Reading an antibody interface with a Lachnospiraceae HEAT repeat

An arginine stands out on the helical surface of our target, a HEAT repeat from Lachnospiraceae. Its side chain offers a binder two kinds of chemistry, a charged tip and a hydrocarbon stem.

The target sequence is: MFGSKEASEDKLKKMVEKGKWDKLRKQYLDSDKTTQVALAKACAASRNDGSVNILTSLLEVDDVDVKIAAVTSLGEVGDDHVTALIRQLSVKTPADQTELKAAITKALEKIVERA

The starting antibody Fv is: VH: EVQLVESGGGLVQPGGSLRLSCAASGFTFSKYYMNWVRQAPGKGLEWVGEIKSKAAGYTTHYAESVKGRFTISRDDSKNSLYLQMNSLKTEDTAVYYCARGGFSLNGLEEPLWGFDPWGQGTTVTVSS VL: DIVMTQTPLSLSVTPGQPASISCKSSQSLLWRDGGLPLNWVLQKPGQSPQRLIYEASVRASGVPDRFSGSGSGTDFTLKISRVEAEDVGVYYCMQSYDGVTFGQGTKLEIK

Here is the predicted structure of the unmutated complex.
């Protein structure tokens, strides 16, 4: 029910930069879709495993906009260890979700550039 | 910005040789497969061949029409792709484009991207 | 070699009208992970080729949404919902499943 909080991207970004991983997961991971999108975007501010773990959890949310935000941030901060998860997302993504398909492509390109 | 620039085209006699170059910038060249594509005057696009990335062992593949005569190579330290053309024939007359292809990540190929970008091309004319 | 067959080879279209180009491959292009290495390439007059559509249906960056790709297996279609003067050029389908082969091209003109 309403145990989860709402927060702006800016607030969440500050928490990510400070490494508040347990608090981020407990308060915002199961929040509404708008906050989940903001959380996904905020996680691009850190390459810590805490960010990557939150982002991979957000890939499981049944909302295309949350998935796009999460995979886009994984492109910025993920390494070669998340490529299998991103490819699994691609396989499960219906062909007509072309925006999500494009975000997946771009994320893999960004990861290969860093690898 | 991601950019490819071909050079080395010119006029050559049948049976002759020519080496084309393609200079890459704006991306990590060593991570990508690279391709040569040609277009004879007034004709469509014809793939010439590819060279894979360092991670994929630099393997090459060629269209049947050029096998044994053309060799693709790359120098990742110079961000450069090359096409050595030997035993040239008049039907090799074309504009030659280089194009960035796919890549290998964790030993798996990513074949879905097509070619992006393409260079502006360099003209090879094989004529007596 | 995989043969790519385009129809029609030439289109003359009144501005604002739709256009449709068919591309058929001699064998299935379904990749082992469910992907479709089928691409559409546009070459405008006097220019280098440029990527238009990849993975059968995904528009390249900057491509207007009046362009759409569809299809699977061996049968693929490029549609332009409303043709504009800037769309003039030659459209190629291209497979990258095994080696690379292009269709013959479809020349689009304004009438």
């Amino acid at each position: 029910m309403f145990g989860s909080k709402e927060a702006s991207e800016d607030k969440l970004k500050k928490m990510v930069e400070k490494g508040k991983w347990d608090k981020l997961r407990k308060q915002y991971l199961d929040s509404d879709k708008t906050t989940q999108v903001a959380l996904a975007k905020a996680c691009a501010a850190s390459r810590n495993d805490g960010s990557v773990n939150i982002l991979t959890s957000l890939l499981e949310v049944d909302d295309v906009d949350v998935k796009i935000a999460a995979v886009t941030s994984l492109g910025e901060v993920g390494d070669d260890h998340v490529t299998a998860l991103i490819r699994q997302l691609s396989v499960k993504t219906p062909a007509d979700q072309t925006e999500l398909k494009a975000a997946i492509t771009k994320a893999l390109e960004k990861i290969v550039e860093r690898a | 910005e991601v950019q490819l620039v071909e050079s080395g085209g010119g006029l050559v006699q049948p049976g002759g040789s020519l080496r084309l170059s393609c200079a890459a910038s704006g991306f990590t060249f060593s991570k990508y497969y690279m391709n040569w594509v040609r277009q004879a005057p007034g004709k469509g696009l014809e793939w010439v061949g590819e060279i894979k990335s360092k991670a994929a062992g630099y393997t090459t593949h060629y269209a049947e029409s050029v096998k044994g005569r053309f060799t693709i190579s790359r120098d990742d330290s110079k961000n450069s792709l090359y096409l050595q053309m030997n035993s040239l024939k008049t039907e090799d007359t074309a504009v030659y484009y280089c194009a960035r292809g796919g890549f290998s990540l964790n030993g798996l190929e990513e074949p879905l991207w097509g070619f992006d970008p393409w260079g502006q091309g360099t003209t090879v004319t094989v004529s007596s | 070699d995989i043969v790519m067959t385009q129809t029609p080879l030439s289109l003359s279209v009144t501005p604002g009208q739709p256009a449709s180009i068919s591309c058929k491959s001699s064998q299935s292009l379904l990749w082992r992970d469910g992907g479709l290495p089928l691409n559409w390439v546009l070459q405008k007059p006097g220019q280098s080729p440029q990527r238009l559509i990849y993975e059968a249906s995904v528009r390249a960056s900057g491509v207007p949404d009046r362009f759409s790709g569809s299809g699977s297996g061996t049968d693929f279609t490029l549609k332009i919902s409303r043709v504009e003067a800037e769309d003039v050029g030659v459209y190629y389908c291209m497979q990258s499943y095994d080696g690379v082969t292009f269709g013959q091209g479809t020349k689009l003109e304004i009438k």

Every structure and outcome here is computed by a structural model, so the effects are plausible but unmeasured. Numbering runs sequentially along each chain. Binder residues carry the prefix VH or VL, and residues without a prefix belong to the target.

At the start, CDR-H3 meets that arginine, R87, along with T83, T105, L108 and V112. CDR-H1 reaches E113 and A115, while CDR-L2 and the adjoining framework cover K101, A102 and T105. We compare each mutant with the baseline, the best design so far.

In the model, VH W113F seems to help binding. The CDR-H3 tryptophan lies against T105 and L108, whereas phenylalanine keeps only T105. Nearby, VL Y54 gains a hydrogen bond to T105, so the smaller ring may let its neighbour settle. This mutant becomes the baseline.

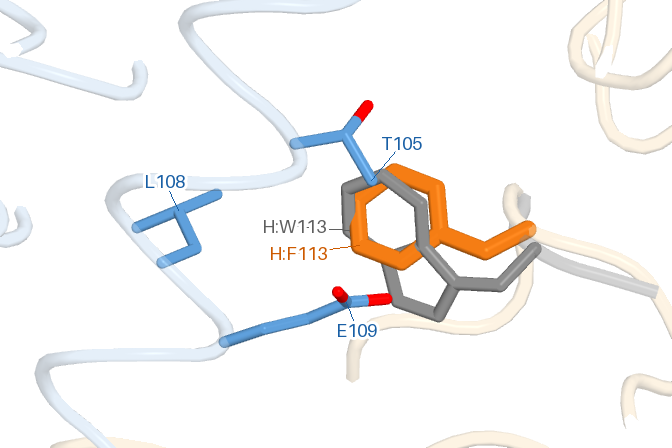
VH W113F beside T105, L108 and E109, with the old side chain gray, the new one orange and target residues blue. The close-ups each come from a single predicted structure, whose polar contacts are dashed; the text follows the consensus of the predictions, so the two can differ.

VL Y54K gives a large loss in predicted affinity. This framework tyrosine both rests against T105 and hydrogen bonds to it, a combination that a flexible, charged lysine probably cannot reproduce. The mutant has no reliable placement, so its contacts are unknown. Tyrosine stays.

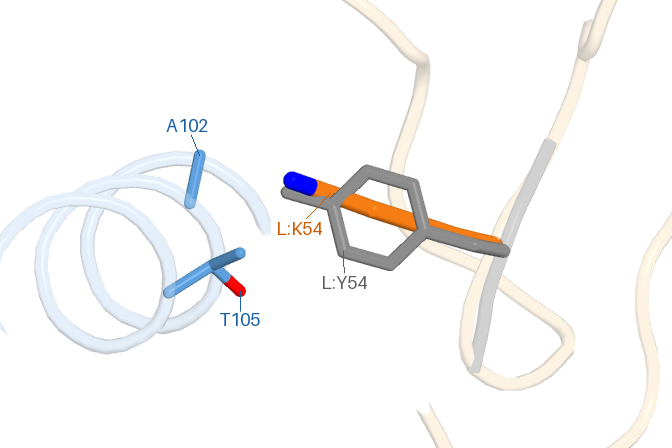
VL Y54K laid onto the baseline pose, near A102 and T105.

The computed binding call for VH S104T + VL L29F is a gain. Serine and threonine alike only graze V112 from CDR-H3, and neither residue at the CDR-L1 position holds a target contact. Elsewhere, the VH L105 backbone gains a hydrogen bond to R87, though VL R32 brings a like charge near that arginine. The effect may be indirect, and we cannot credit either mutation alone. Both are carried forward.

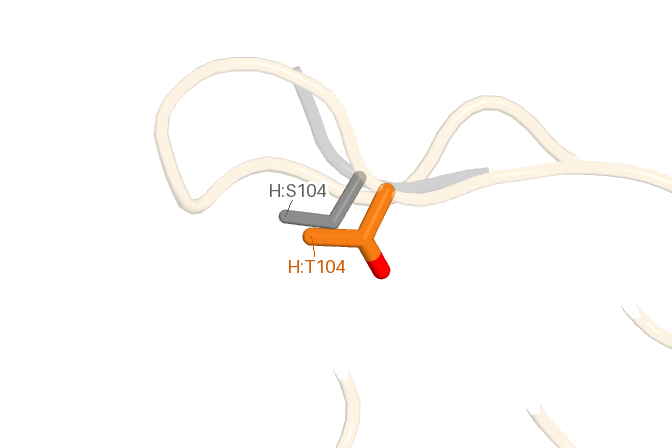
VH S104T, with no target residue close enough to draw.

VL V58Y seems to hurt predicted binding badly. The CDR-L2 valine fits against K101 and A102, and with tyrosine the model cannot place the antibody with confidence. The ring may be too large for a spot so close to the helix. The baseline stands.

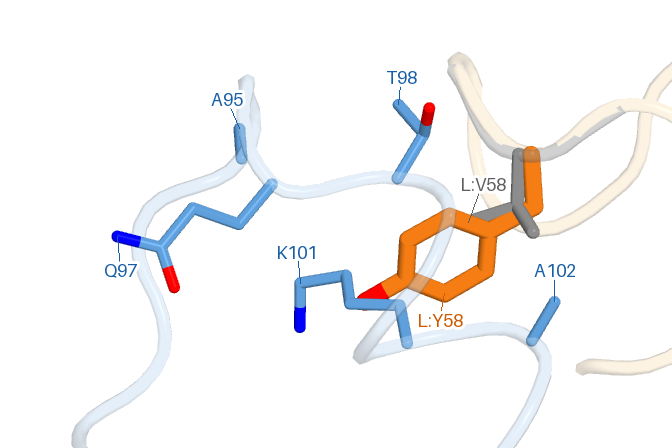
VL V58Y laid onto the baseline pose, near T98, K101 and A102.

At the same position, VL V58E brings a steep drop in predicted affinity. Although glutamate could in principle pair with K101, no dependable pose emerges. Taken with tyrosine, this suggests that valine suits K101 and A102 by being both compact and nonpolar. We keep it.

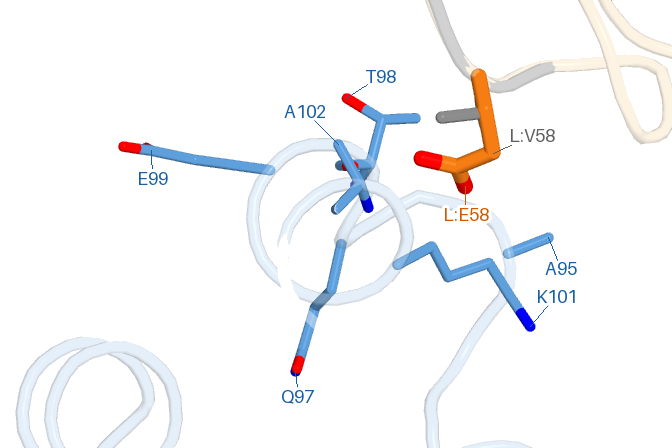
VL V58E laid onto the baseline pose, near T98, E99, K101 and A102.

For VH L105Q + VH N106K, the modelled binding call is a large loss. In the baseline CDR-H3, leucine nestles among T83, I111 and V112 while its backbone bonds to R87, and asparagine hydrogen bonds to T83. The mutant's pose is too uncertain to read. Making a hydrophobic contact polar could be costly, but so could the lysine. Neither mutation is kept.

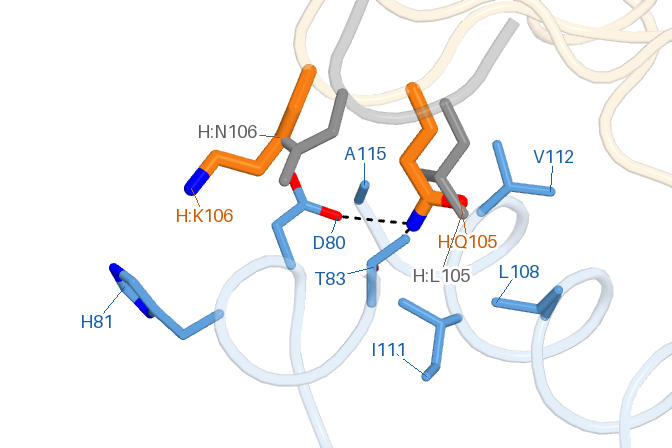
VH L105Q + VH N106K among D80, T83, I111 and V112.

VH L105D + VL Y54M seems to damage modelled binding severely. Aspartate would put a charge where leucine meets I111 and V112, and methionine lacks the ring and hydroxyl that tyrosine offers T105. Either could explain the result, but there is no trustworthy pose to inspect. Both are dropped.

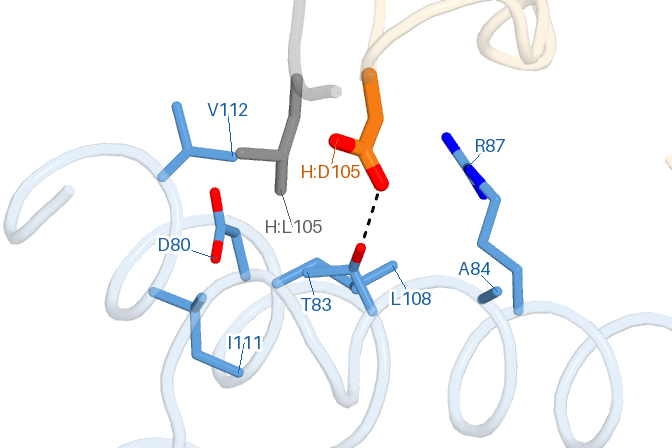
VH L105D near D80, T83, R87, I111 and V112.

VL S57G + VL V58L leads to a large fall in predicted affinity. Glycine gives up serine's hydrogen bond to the A95 backbone and only brushes T98. Leucine keeps K101 but trades A102 for T98. The bond from VL Y54 to T105 also goes, and moving VL R32 away from R87 evidently does not compensate. A preference for compact valine would fit, though glycine may contribute too. The baseline is unchanged.

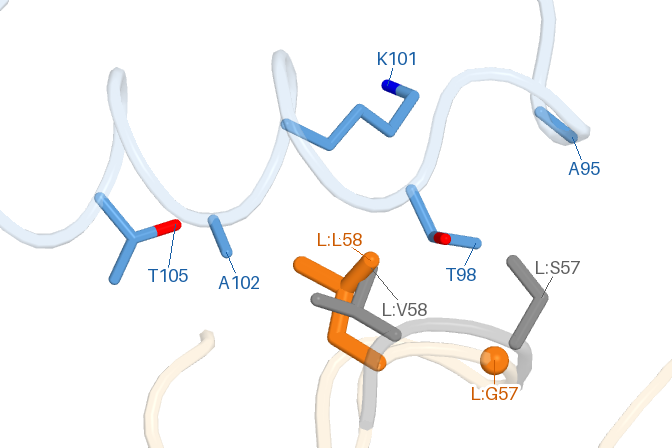
VL S57G + VL V58L beside A95, T98, K101, A102 and T105.

The predicted binding call for VH E110L is a large gain. This CDR-H3 glutamate forms a salt bridge with R87, whereas leucine lies against the arginine. VH Y32 now reaches V112, and VH L105 and VH N106 settle against D80. R87 loses its contacts with the VH L105 backbone and VH L108, but is also rid of the nearby charge of VL R32. Burying a carboxylate means stripping away its water, a cost that a salt bridge does not always repay, so nonpolar contact may serve better here. This mutant is the new baseline.

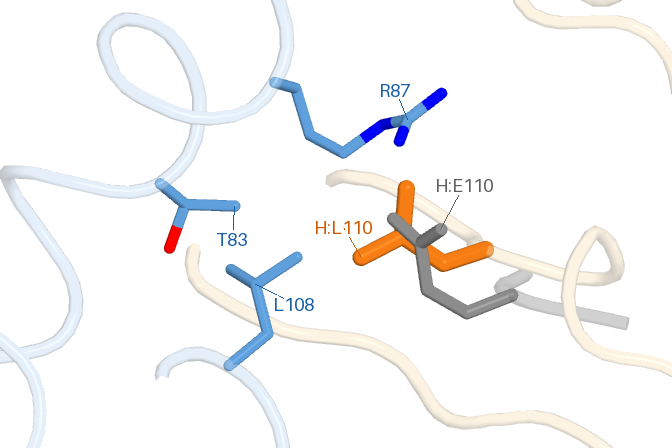
VH E110L beside the target's T83, R87 and L108.

By prediction, VH Y32A seems to hurt binding greatly. The CDR-H1 tyrosine covers V112 and E113 and hydrogen bonds to E113, while alanine makes no lasting contact. The pose shifts, breaking the bonds from VH T28 to E113 and from VH K31 to A115. VH T28 bonds to the A115 backbone instead, and VH F113 picks up L108 and E109. Tyrosine appears to hold this loop in register, and it stays.

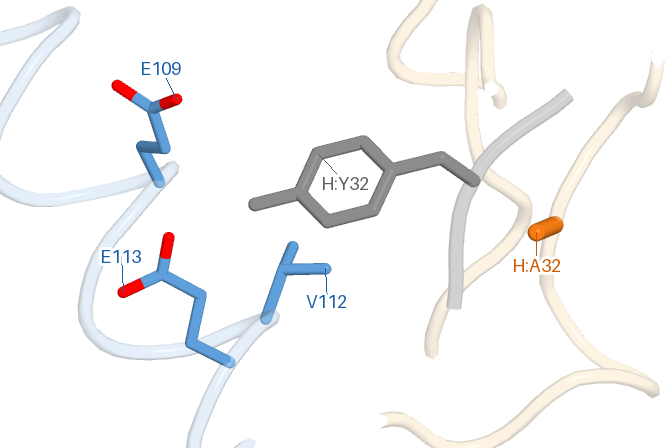
VH Y32A facing E109, V112 and E113.

VL D33G yields a loss in predicted affinity. The CDR-L1 aspartate forms a salt bridge with R87, while glycine merely skims V91. VH Y32 also loses V112. New contacts appear, from VH L108 and the VL G34 backbone to R87 and from VH N106 to the D80 backbone, but they apparently cannot replace the charge pair. We retain aspartate.

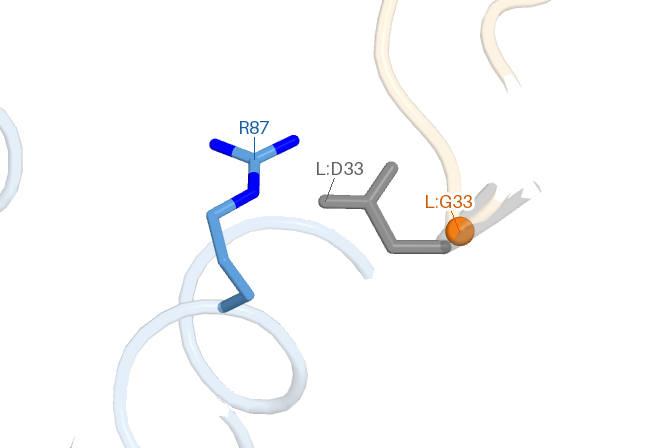
VL D33G next to R87.

The computed call for VH L112W is a large loss of binding. Leucine at this CDR-H3 position hardly reaches R87, whereas tryptophan presses against it, and VH N106 gains a hydrogen bond to the D80 backbone. These added contacts do not explain the loss. The mutation is set aside.

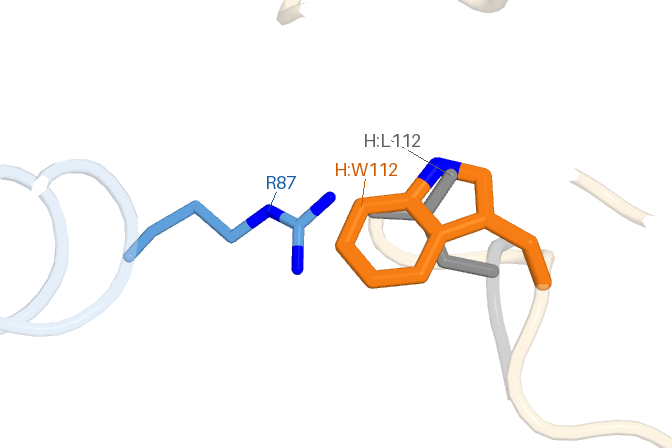
VH L112W next to R87.

VH N106Y + VH F113H seems to weaken predicted binding sharply. Tyrosine extends asparagine's contact with D80 to D79 and A115, but histidine scarcely meets T105, where phenylalanine sits snugly. VH Y32 loses V112, and VH L105 loses D80. Bulk at one position or polarity at the other could be responsible, and neither mutation is carried forward.

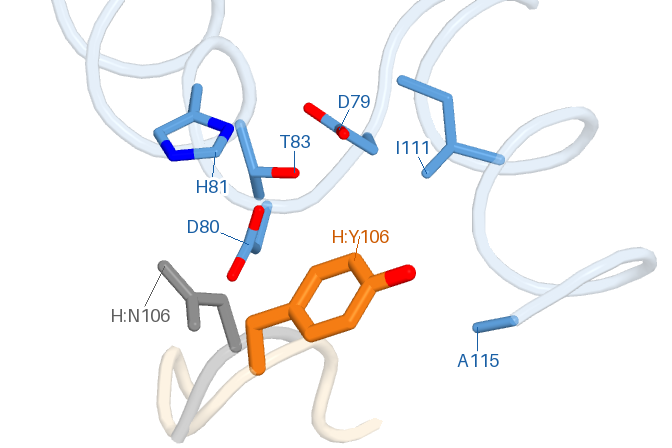
VH N106Y near D79, D80, H81 and A115.

With VH L112Q, predicted affinity falls a long way. Glutamine, like leucine, only grazes R87, while VH F113 gains contact with R87 and L108, so the contacts again offer little explanation. Since tryptophan also fares poorly here, leucine may support the shape of the loop itself. It remains in the baseline.

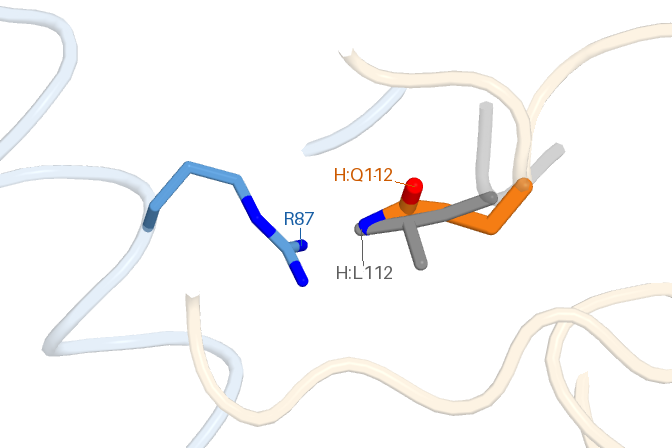
VH L112Q next to R87.

The modelled binding call for VH Y58S is essentially no change. Neither tyrosine nor serine at this CDR-H2 position engages the target steadily, which fits the indifference. The baseline keeps its tyrosine.

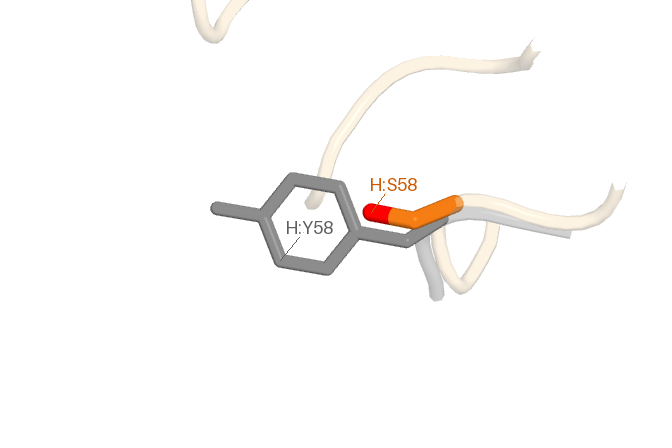
VH Y58S, with no target residue near enough to show.

The best design overall is VH S104T + VH E110L + VH W113F + VL L29F. It ranks far above the start, and its interface is predicted with confidence.

Its sequence is: VH: EVQLVESGGGLVQPGGSLRLSCAASGFTFSKYYMNWVRQAPGKGLEWVGEIKSKAAGYTTHYAESVKGRFTISRDDSKNSLYLQMNSLKTEDTAVYYCARGGFTLNGLELPLFGFDPWGQGTTVTVSS VL: DIVMTQTPLSLSVTPGQPASISCKSSQSFLWRDGGLPLNWVLQKPGQSPQRLIYEASVRASGVPDRFSGSGSGTDFTLKISRVEAEDVGVYYCMQSYDGVTFGQGTKLEIK

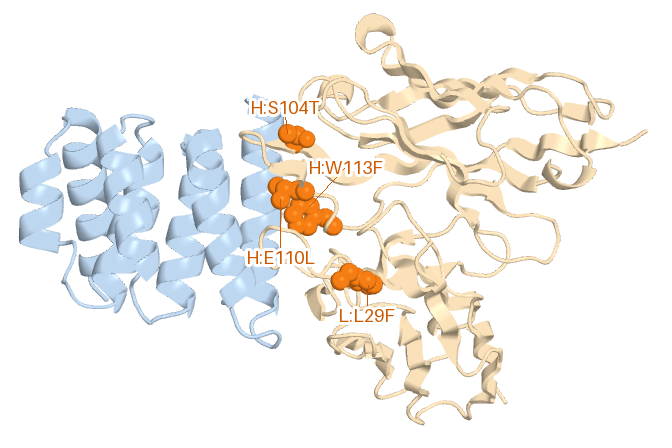
The whole final complex, with the target pale blue, the binder pale orange and side chains that differ from the start as orange spheres.

What does this target want from a binder? Around R87, the predictions favor a division of labour: leucine at VH 110 supplies nonpolar contact, while VL D33 and VL E55 supply salt bridges. Along the helix from K101 to V112, they favor hydrophobic side chains, with compact valine at VL 58, phenylalanine over tryptophan at VH 113, and VH F103 and VH L105 around V112. Tyrosines at VL 54 and VH 32 combine a ring with a hydrogen bond at T105 and E113 respectively, and VH T28 and VH K31 add polar contacts at the target's end.

The predictions argue against replacing those tyrosines, removing the acid at VL 33, or putting a large ring or an acid at VL 58. Polar residues at VH 105 also look unfavorable, although they appear only in paired mutations. Leucine is preferred at VH 112, however little of the target it touches.